Q: The target is the Type II toxin-antitoxin system HicA family toxin from Myxococcota.
Target sequence: MKASEVVAEILRRGGRKLRQKGSHARYECACGTNKTTVPIHPGELGRGLLGAIEKDLEPCFGKRWLLGK
The starting binder, a 77-residue minibinder, is the first template.
Starting binder sequence: MHLNMSPEEAERVYDEINILVLEIGEREPELWRIWMEANEQADREVAAEMGEQEEDNEEFNAAVARRALELFLERLA

The predicted pose of the binder on its target:
Amino acid sequence: MKASEVVAEILRRGGRKLRQKGSHARYECACGTNKTTVPIHPGELGRGLLGAIEKDLEPCFGKRWLLGK
Amino acid sequence: MHLNMSPEEAERVYDEINILVLEIGEREPELWRIWMEANEQADREVAAEMGEQEEDNEEFNAAVARRALELFLERLA
Repeated sequence: MKASEVVAEILRRGGRKLRQKGSHARYECACGTNKTTVPIHPGELGRGLLGAIEKDLEPCFGKRWLLGK
Repeated sequence: MHLNMSPEEAERVYDEINILVLEIGEREPELWRIWMEANEQADREVAAEMGEQEEDNEEFNAAVARRALELFLERLA
């Protein structure tokens, strides 16, 4: 799964972008209570990182919202 | 360089470039590097001007987006 796909899914679910410092973009869910960091880096993201992103926004987007499909 | 666009337009264009660079960055790693360096410099410059802000500060983030676009276009010229 590429960073562009992760960003698209966050935005589709009503998340929004916060501050980006170089290649590290912060995103939050629609209600603003949960946040994560998405690296703006070409190529596939690692499974550990994808799992961390999924877990960070799970309270807002539900279980397996990123990797479950 | 002066961009003739609203803060909302600048952020939208910034986000589109982020995606573009992710899609082509494996083929064009120099373009990805230039974009990331423009981002780092823009964040440093705006923070120096406005002071450190919360990550959800819209005025700060819009200013960074505009400045990153300016730097990016200058470096490509």
Every structure and every binding effect discussed here is computed, so none of it should be taken as a laboratory result. The first mutant carries W32Y, in the binder's helix 2. What does the substitution do?

A: Predicted affinity increases, and W32Y joins the template. W32 makes a side-chain H-bond to the backbone of the target's I40 and packs against the target's H41 and P42. Y32 keeps all of that and also packs on I40. Tyrosine is smaller than tryptophan but still aromatic and able to H-bond, so it probably suits this loop a little better.

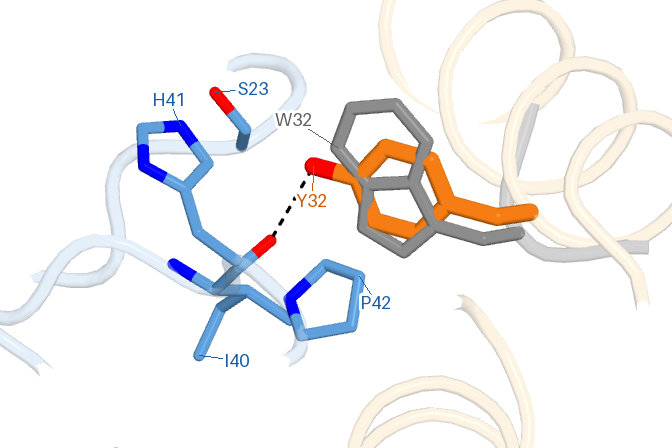
W32Y in close-up, with the old side chain in gray, the new one in orange and the target's S23, I40, H41 and P42 in blue. In every panel, a dashed line is a polar contact in that particular model; the text counts only contacts that most of the models share.

Q: Next is V21F, in helix 1 of the binder. Does a larger hydrophobic side chain help there?

A: No, predicted affinity decreases, and the template stays as it was. V21 only grazes the target's I40 and P42, and F21 grazes P42 alone. Elsewhere the binder's E23 gains an H-bond to the target's S4, but the binder's I19 loses its packing on S4, Y32 its packing on H41, and E40 its packing on G22. The extra bulk of phenylalanine may disturb its neighbors without earning a real contact of its own.

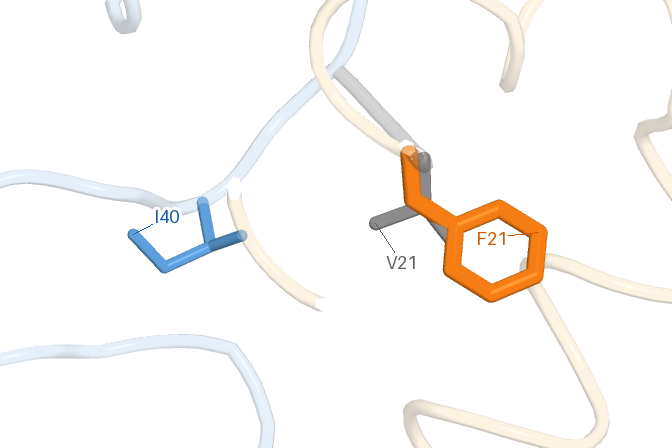
Close-up of V21F beside the target's I40.

Q: Also in helix 1, D15Y swaps an acid for an aromatic residue. How does that mutant compare?

A: Predicted affinity is about the same, so the substitution is not carried forward. In the template, D15 makes only slight contact with the target's K17, while Y15 packs on it. The binder's N39 also gains an H-bond to the target's Q20, but Y14 loses its packing on Q20 and E40 its packing on G22. An aromatic ring can lie against a lysine's carbon chain, yet here the gains and losses seem to cancel.

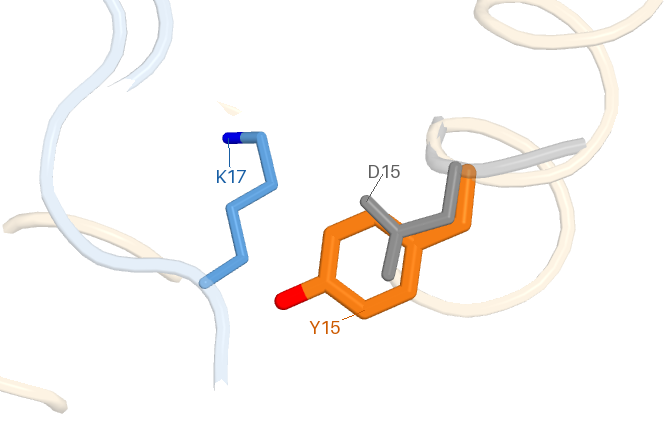
Close-up of D15Y and the target's K17.

Q: In helix 2, N39Q lengthens a side chain by one carbon and keeps its amide. Does the extra length matter?

A: It appears to: predicted affinity increases, and N39Q enters the template. N39 packs on the target's G22. Q39 does too, and its side chain adds an H-bond to the G22 backbone. The binder's Y14 gains packing on the target's K17 but gives up its H-bond to Q20, and Y32 loses its packing on H41. The likely advantage is reach, since the chemistry of the side chain is otherwise unchanged.

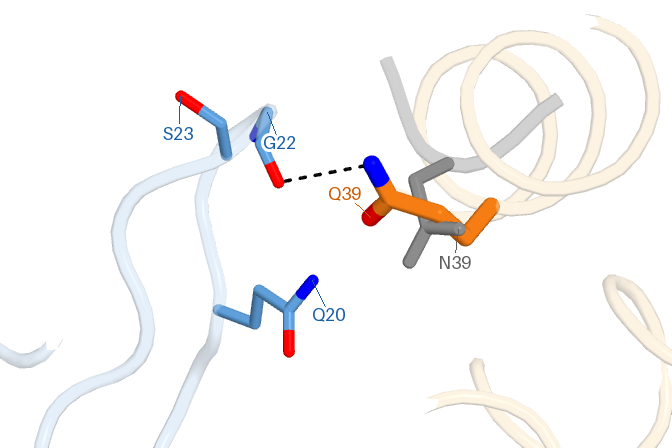
Close-up of N39Q with the target's Q20, G22 and S23.

Q: Position 32 comes up again, this time with Y32K. Can a long, charged side chain take the tyrosine's place?

A: Not according to the model: predicted affinity falls sharply, and the template keeps Y32. That tyrosine H-bonds to the backbone of the target's I40 and packs on P42. The prediction for K32 settles on no reliable binding pose, so its contacts can't be compared. Lysine has no aromatic ring and brings a positive charge, which probably fits poorly beside I40 and P42.

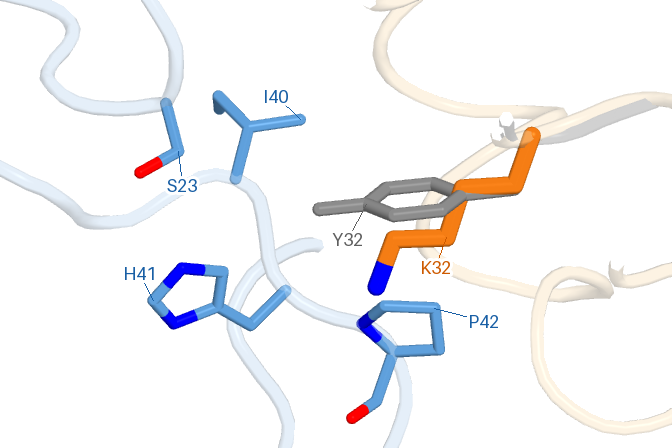
Y32K laid onto the template's pose, near the target's S23, I40, H41 and P42.

Q: What about Y32F, which keeps the ring and removes only the hydroxyl?

A: Predicted affinity again drops a long way, and the substitution is rejected. F32 packs on the target's I40 and P42, but the H-bond to the I40 backbone is gone. There are changes farther off as well: the binder's N18 no longer packs on I40, nor Q39 on G22, while D15 gains packing on L11 and I19 on A8. Y14 swaps its packing on Q20 for an H-bond to the same residue. Losing the hydroxyl's polar contact is the simplest explanation, though the shifts elsewhere may contribute.

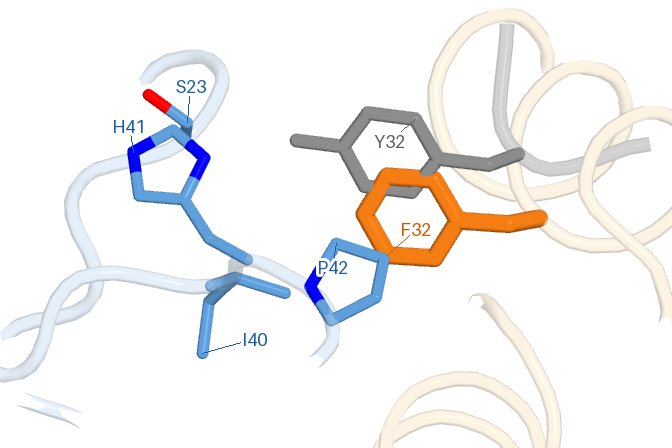
Close-up of Y32F with the target's S23, I40, H41 and P42.

Q: N61D moves to helix 3 and adds a negative charge near a basic stretch of the target. What is the result?

A: A large decrease in predicted affinity, so N61 stays. N61 lightly touches the target's L18 and R19, whereas D61 packs on L18 and forms no salt bridge. The binder's N18 loses its packing on I40, Q39 trades G22 for Q20, and Y14 loses its packing on Q20. D15 and I19 gain packing on L11 and A8. An acid near arginine might be expected to help, and these contacts don't explain why the drop is so large.

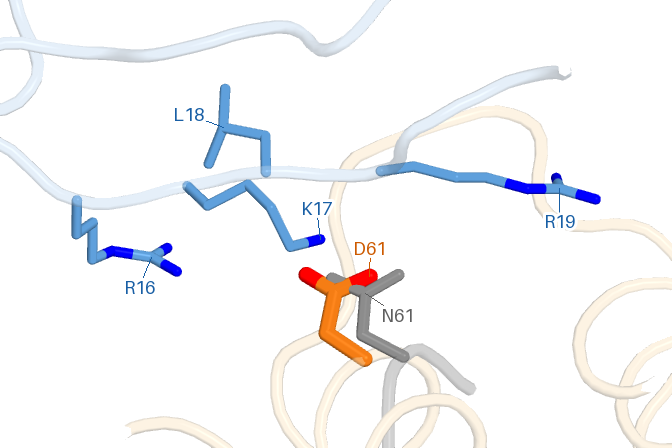
Close-up of N61D with the target's R16, K17, L18 and R19.

Q: E40I, in helix 2, replaces a charged residue with a greasy one. How does it fare?

A: Badly: predicted affinity decreases by a large margin, and the template is unchanged. E40 packs on the target's G22. With I40 in the binder, the model gives no dependable pose, so there are no new contacts to interpret. A nonpolar, branched side chain may simply be a poor match for this position, but that is a tentative reading.

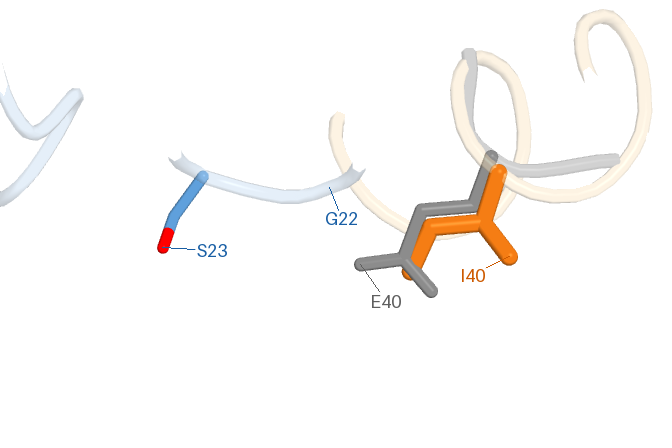
E40I laid onto the template's pose, near the target's G22 and S23.

Q: Back in helix 1, E23A trims a glutamate down to a methyl group. Is the longer side chain needed?

A: The prediction suggests so, because affinity is computed to fall steeply, and E23 is retained. E23 packs on the target's S4, while A23 just brushes K2 and S4. The binder's Y14 gains an H-bond to Q20, and D15 and I19 gain packing on L11 and A8, but N18 loses its packing on I40. Alanine has neither the length nor the charge of glutamate, which probably weakens this edge of the interface.

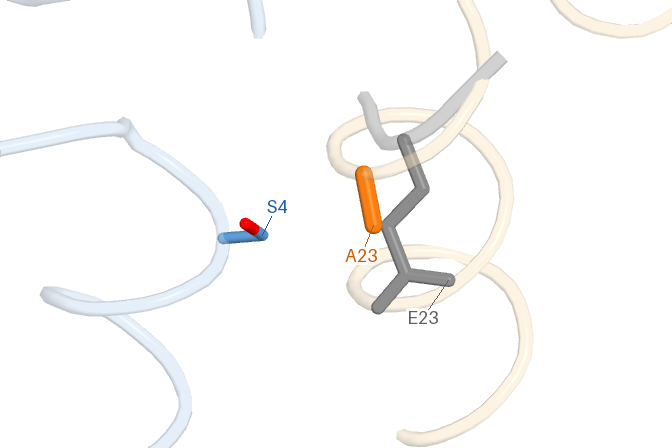
Close-up of E23A and the target's S4.

Q: E55T sits in the loop before helix 3. What happens when this acid becomes a small, neutral residue?

A: Predicted affinity decreases greatly, and the template keeps E55. That glutamate packs on the target's L18 and K35, forms a salt bridge with R26, and pairs backbone to backbone with R19. T55 keeps only the backbone pairing. D15 gains packing on K17, and the backbone of the binder's Q53 gains an H-bond to R19, but neither replaces what is lost. The missing negative charge opposite R26 is the likely main cost.

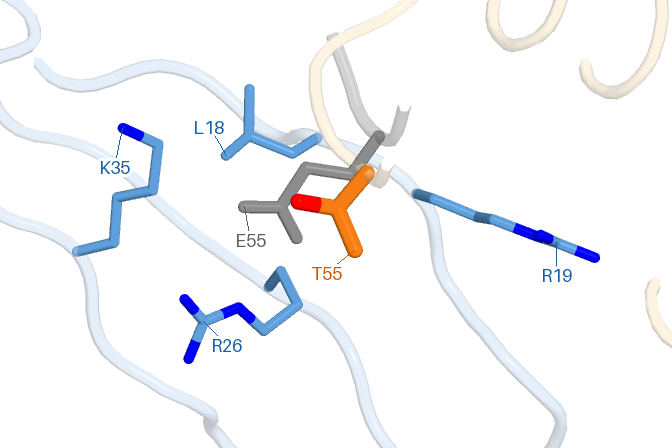
Close-up of E55T with the target's L18, R19, R26 and K35.

Q: Y14D, in helix 1, goes the other way, from an aromatic residue to an acid. Does the mutant gain or lose?

A: It gains: predicted affinity increases, and D14 becomes part of the template. Y14 packs on the target's K17 and Q20, whereas D14 forms a salt bridge with K17. D15 now packs on L11 and Y32 on I40. Q39 shifts from G22, where it loses its H-bond and packing, to pack on Q20. Opposite charges probably make better use of K17 than the tyrosine did.

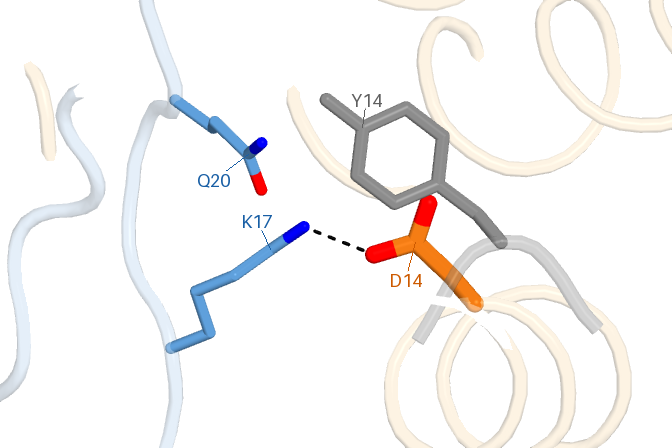
Close-up of Y14D with the target's K17 and Q20.

Q: In helix 3, E58R reverses a charge. What does the model make of it?

A: Predicted affinity decreases, and E58 stays in place. E58 packs on the target's R16 and forms a salt bridge with it. R58 still packs there, but now sets one positive charge close to another. N61 shifts its packing from L18 to R19, while N18 loses its packing on I40 and E26 its packing on P42. Repulsion between the two arginines is the natural inference.

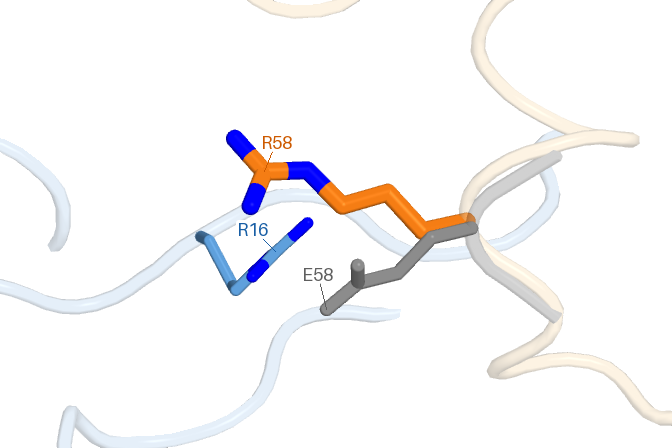
Close-up of E58R and the target's R16.

Q: Q39N restores the shorter amide in helix 2, now that D14 is in the template. Is the result still sensitive to length?

A: Hardly: predicted affinity is essentially level, and Q39 remains. Q39 packs on the target's Q20, while N39 makes only faint contact with K17 and Q20. The binder's N18 also loses its packing on I40. In this template, Q39 no longer has its H-bond to the G22 backbone, which may be why shortening it costs so little.

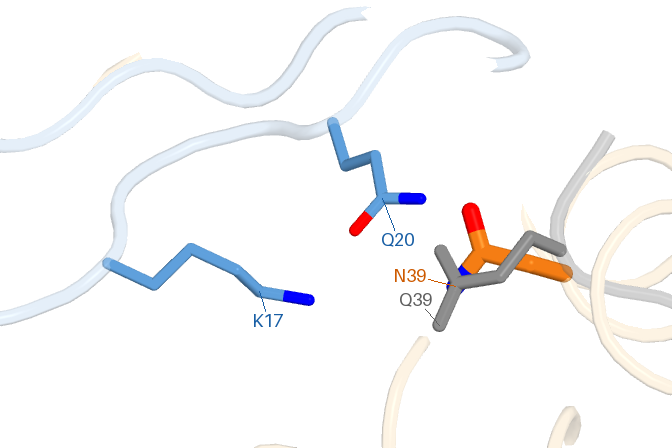
Close-up of Q39N with the target's K17 and Q20.

Q: N61H returns to helix 3 with a larger, ring-bearing side chain. Does position 61 accept it?

A: It does not, as predicted affinity declines strongly and N61 is kept. N61 packs on the target's L18, and H61 packs on both L18 and R19. Even so, E55 loses its backbone pairing with R19 while gaining packing on K35, N18 loses its packing on I40, and Q39 its packing on Q20. The bulkier ring may push the nearby loop out of place, despite its own added contact.

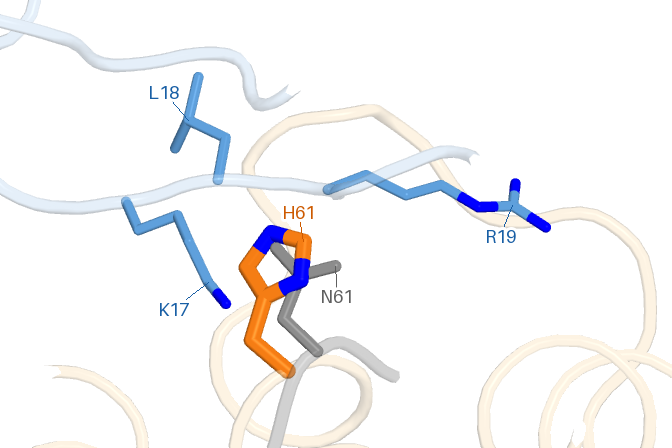
Close-up of N61H with the target's K17, L18 and R19.

Q: N18Q, in helix 1, is another one-carbon extension of an amide. What does it change?

A: Predicted affinity increases, and the template takes up Q18. N18 H-bonds to the target's Q20 and packs on I40. Q18 keeps both contacts and adds an H-bond to Y27. Elsewhere E23 gains a salt bridge with K2, E26 packs on G43, and Q39 H-bonds to K17. The longer side chain probably reaches a second polar partner without giving up the first.

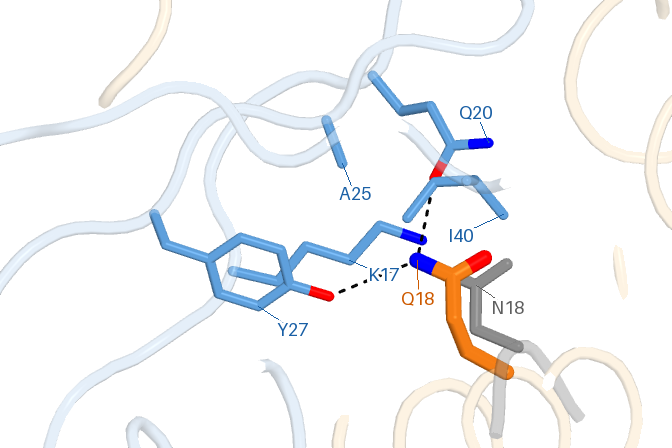
Close-up of N18Q with the target's K17, Q20, A25, Y27 and I40.

Q: Helix 2 again, with E40Q, which removes the charge but keeps the size. Does the charge count?

A: Apparently not, since predicted affinity barely moves, and E40 stays. Neither E40 nor Q40 holds a steady contact with the target in this template. With nothing to lose at the interface, a neutral polar residue seems as acceptable as the acid.

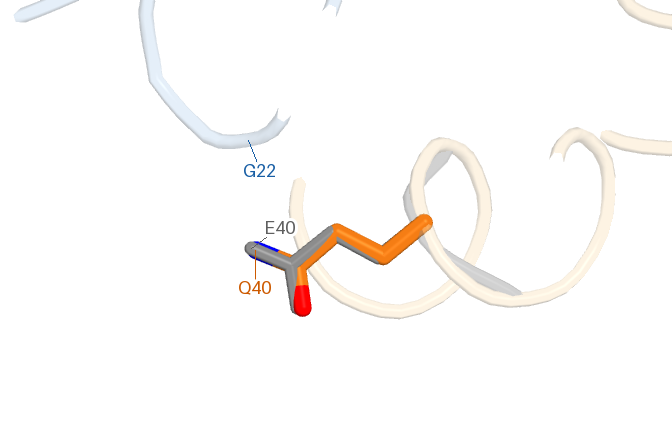
Close-up of E40Q and the target's G22.

Q: D43Y, also in helix 2, exchanges an acid for a large aromatic. What follows?

A: A steep fall in predicted affinity, so D43 is retained. D43 forms a salt bridge with the target's R19, while Y43 merely skims R19 and Q20. E52 loses its own salt bridge with R19, Q39 its H-bond to K17, and E55 its packing on L18. New H-bonds from the Q53 backbone to R19 and from the N61 side chain to the L18 backbone don't make up for this. Tyrosine has no negative charge to offer R19, which is probably central.

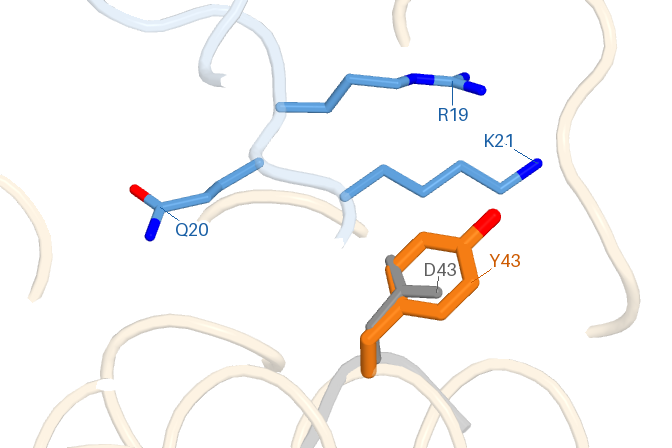
Close-up of D43Y with the target's R19, Q20 and K21.

Q: And D43H, with a smaller ring at the same position?

A: Predicted affinity again decreases heavily, and the template stands. H43 packs on the target's R19 but cannot replace the aspartate's salt bridge. Q39 loses its H-bond to K17, E55 its backbone pairing with R19, and D56 its packing on L18. The backbones of Q53 and E54 gain H-bonds to R19, and N61 gains one to the L18 backbone. As with tyrosine, contact without a negative charge seems insufficient.

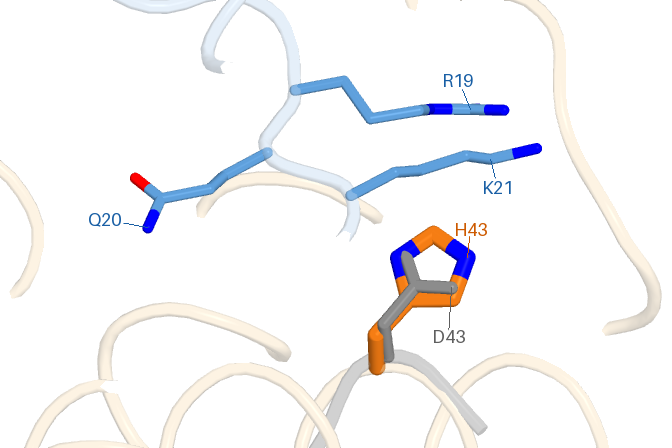
Close-up of D43H with the target's R19, Q20 and K21.

Q: Which design is the overall best, then?

A: The last template, which carries W32Y + N39Q + Y14D + N18Q. Its predicted affinity is far above the starting binder's.
Final binder sequence: MHLNMSPEEAERVDDEIQILVLEIGEREPELYRIWMEAQEQADREVAAEMGEQEEDNEEFNAAVARRALELFLERLA

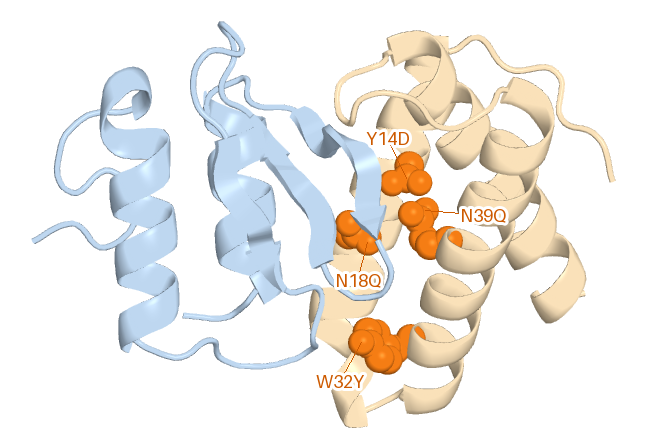
The whole final complex, with the target in pale blue, the binder in pale orange and the side chains that differ from the start as orange spheres.

Q: What does this target want from a binder?

A: The predictions favor acids facing its basic strands. D14 pairs with K17, D43 and E52 with R19, E55 with R26, and E58 with R16. Replacing D43 or E55 is costly, and reversing the charge at 58 also hurts. More acid is not always better, though: N61D fares poorly, as does N61H, so asparagine is the safest choice there.

At the loop around I40 and P42, position 32 favors tyrosine, which combines a ring with a hydroxyl. Phenylalanine and lysine each lack part of that. Position 18 favors glutamine, long enough to reach both Q20 and Y27. Position 39 wants an amide, but the benefit of glutamine over asparagine depends on the template. Position 23 favors glutamate over alanine, near K2 and S4.

I19, L22 and M36 supply nonpolar packing on the target's first helix and nearby loops. They were never varied, so their importance is inferred from contacts alone. What to avoid is clearer: extra bulk at 21, isoleucine at 40, where glutamate and glutamine do equally well, and positive charge facing R16.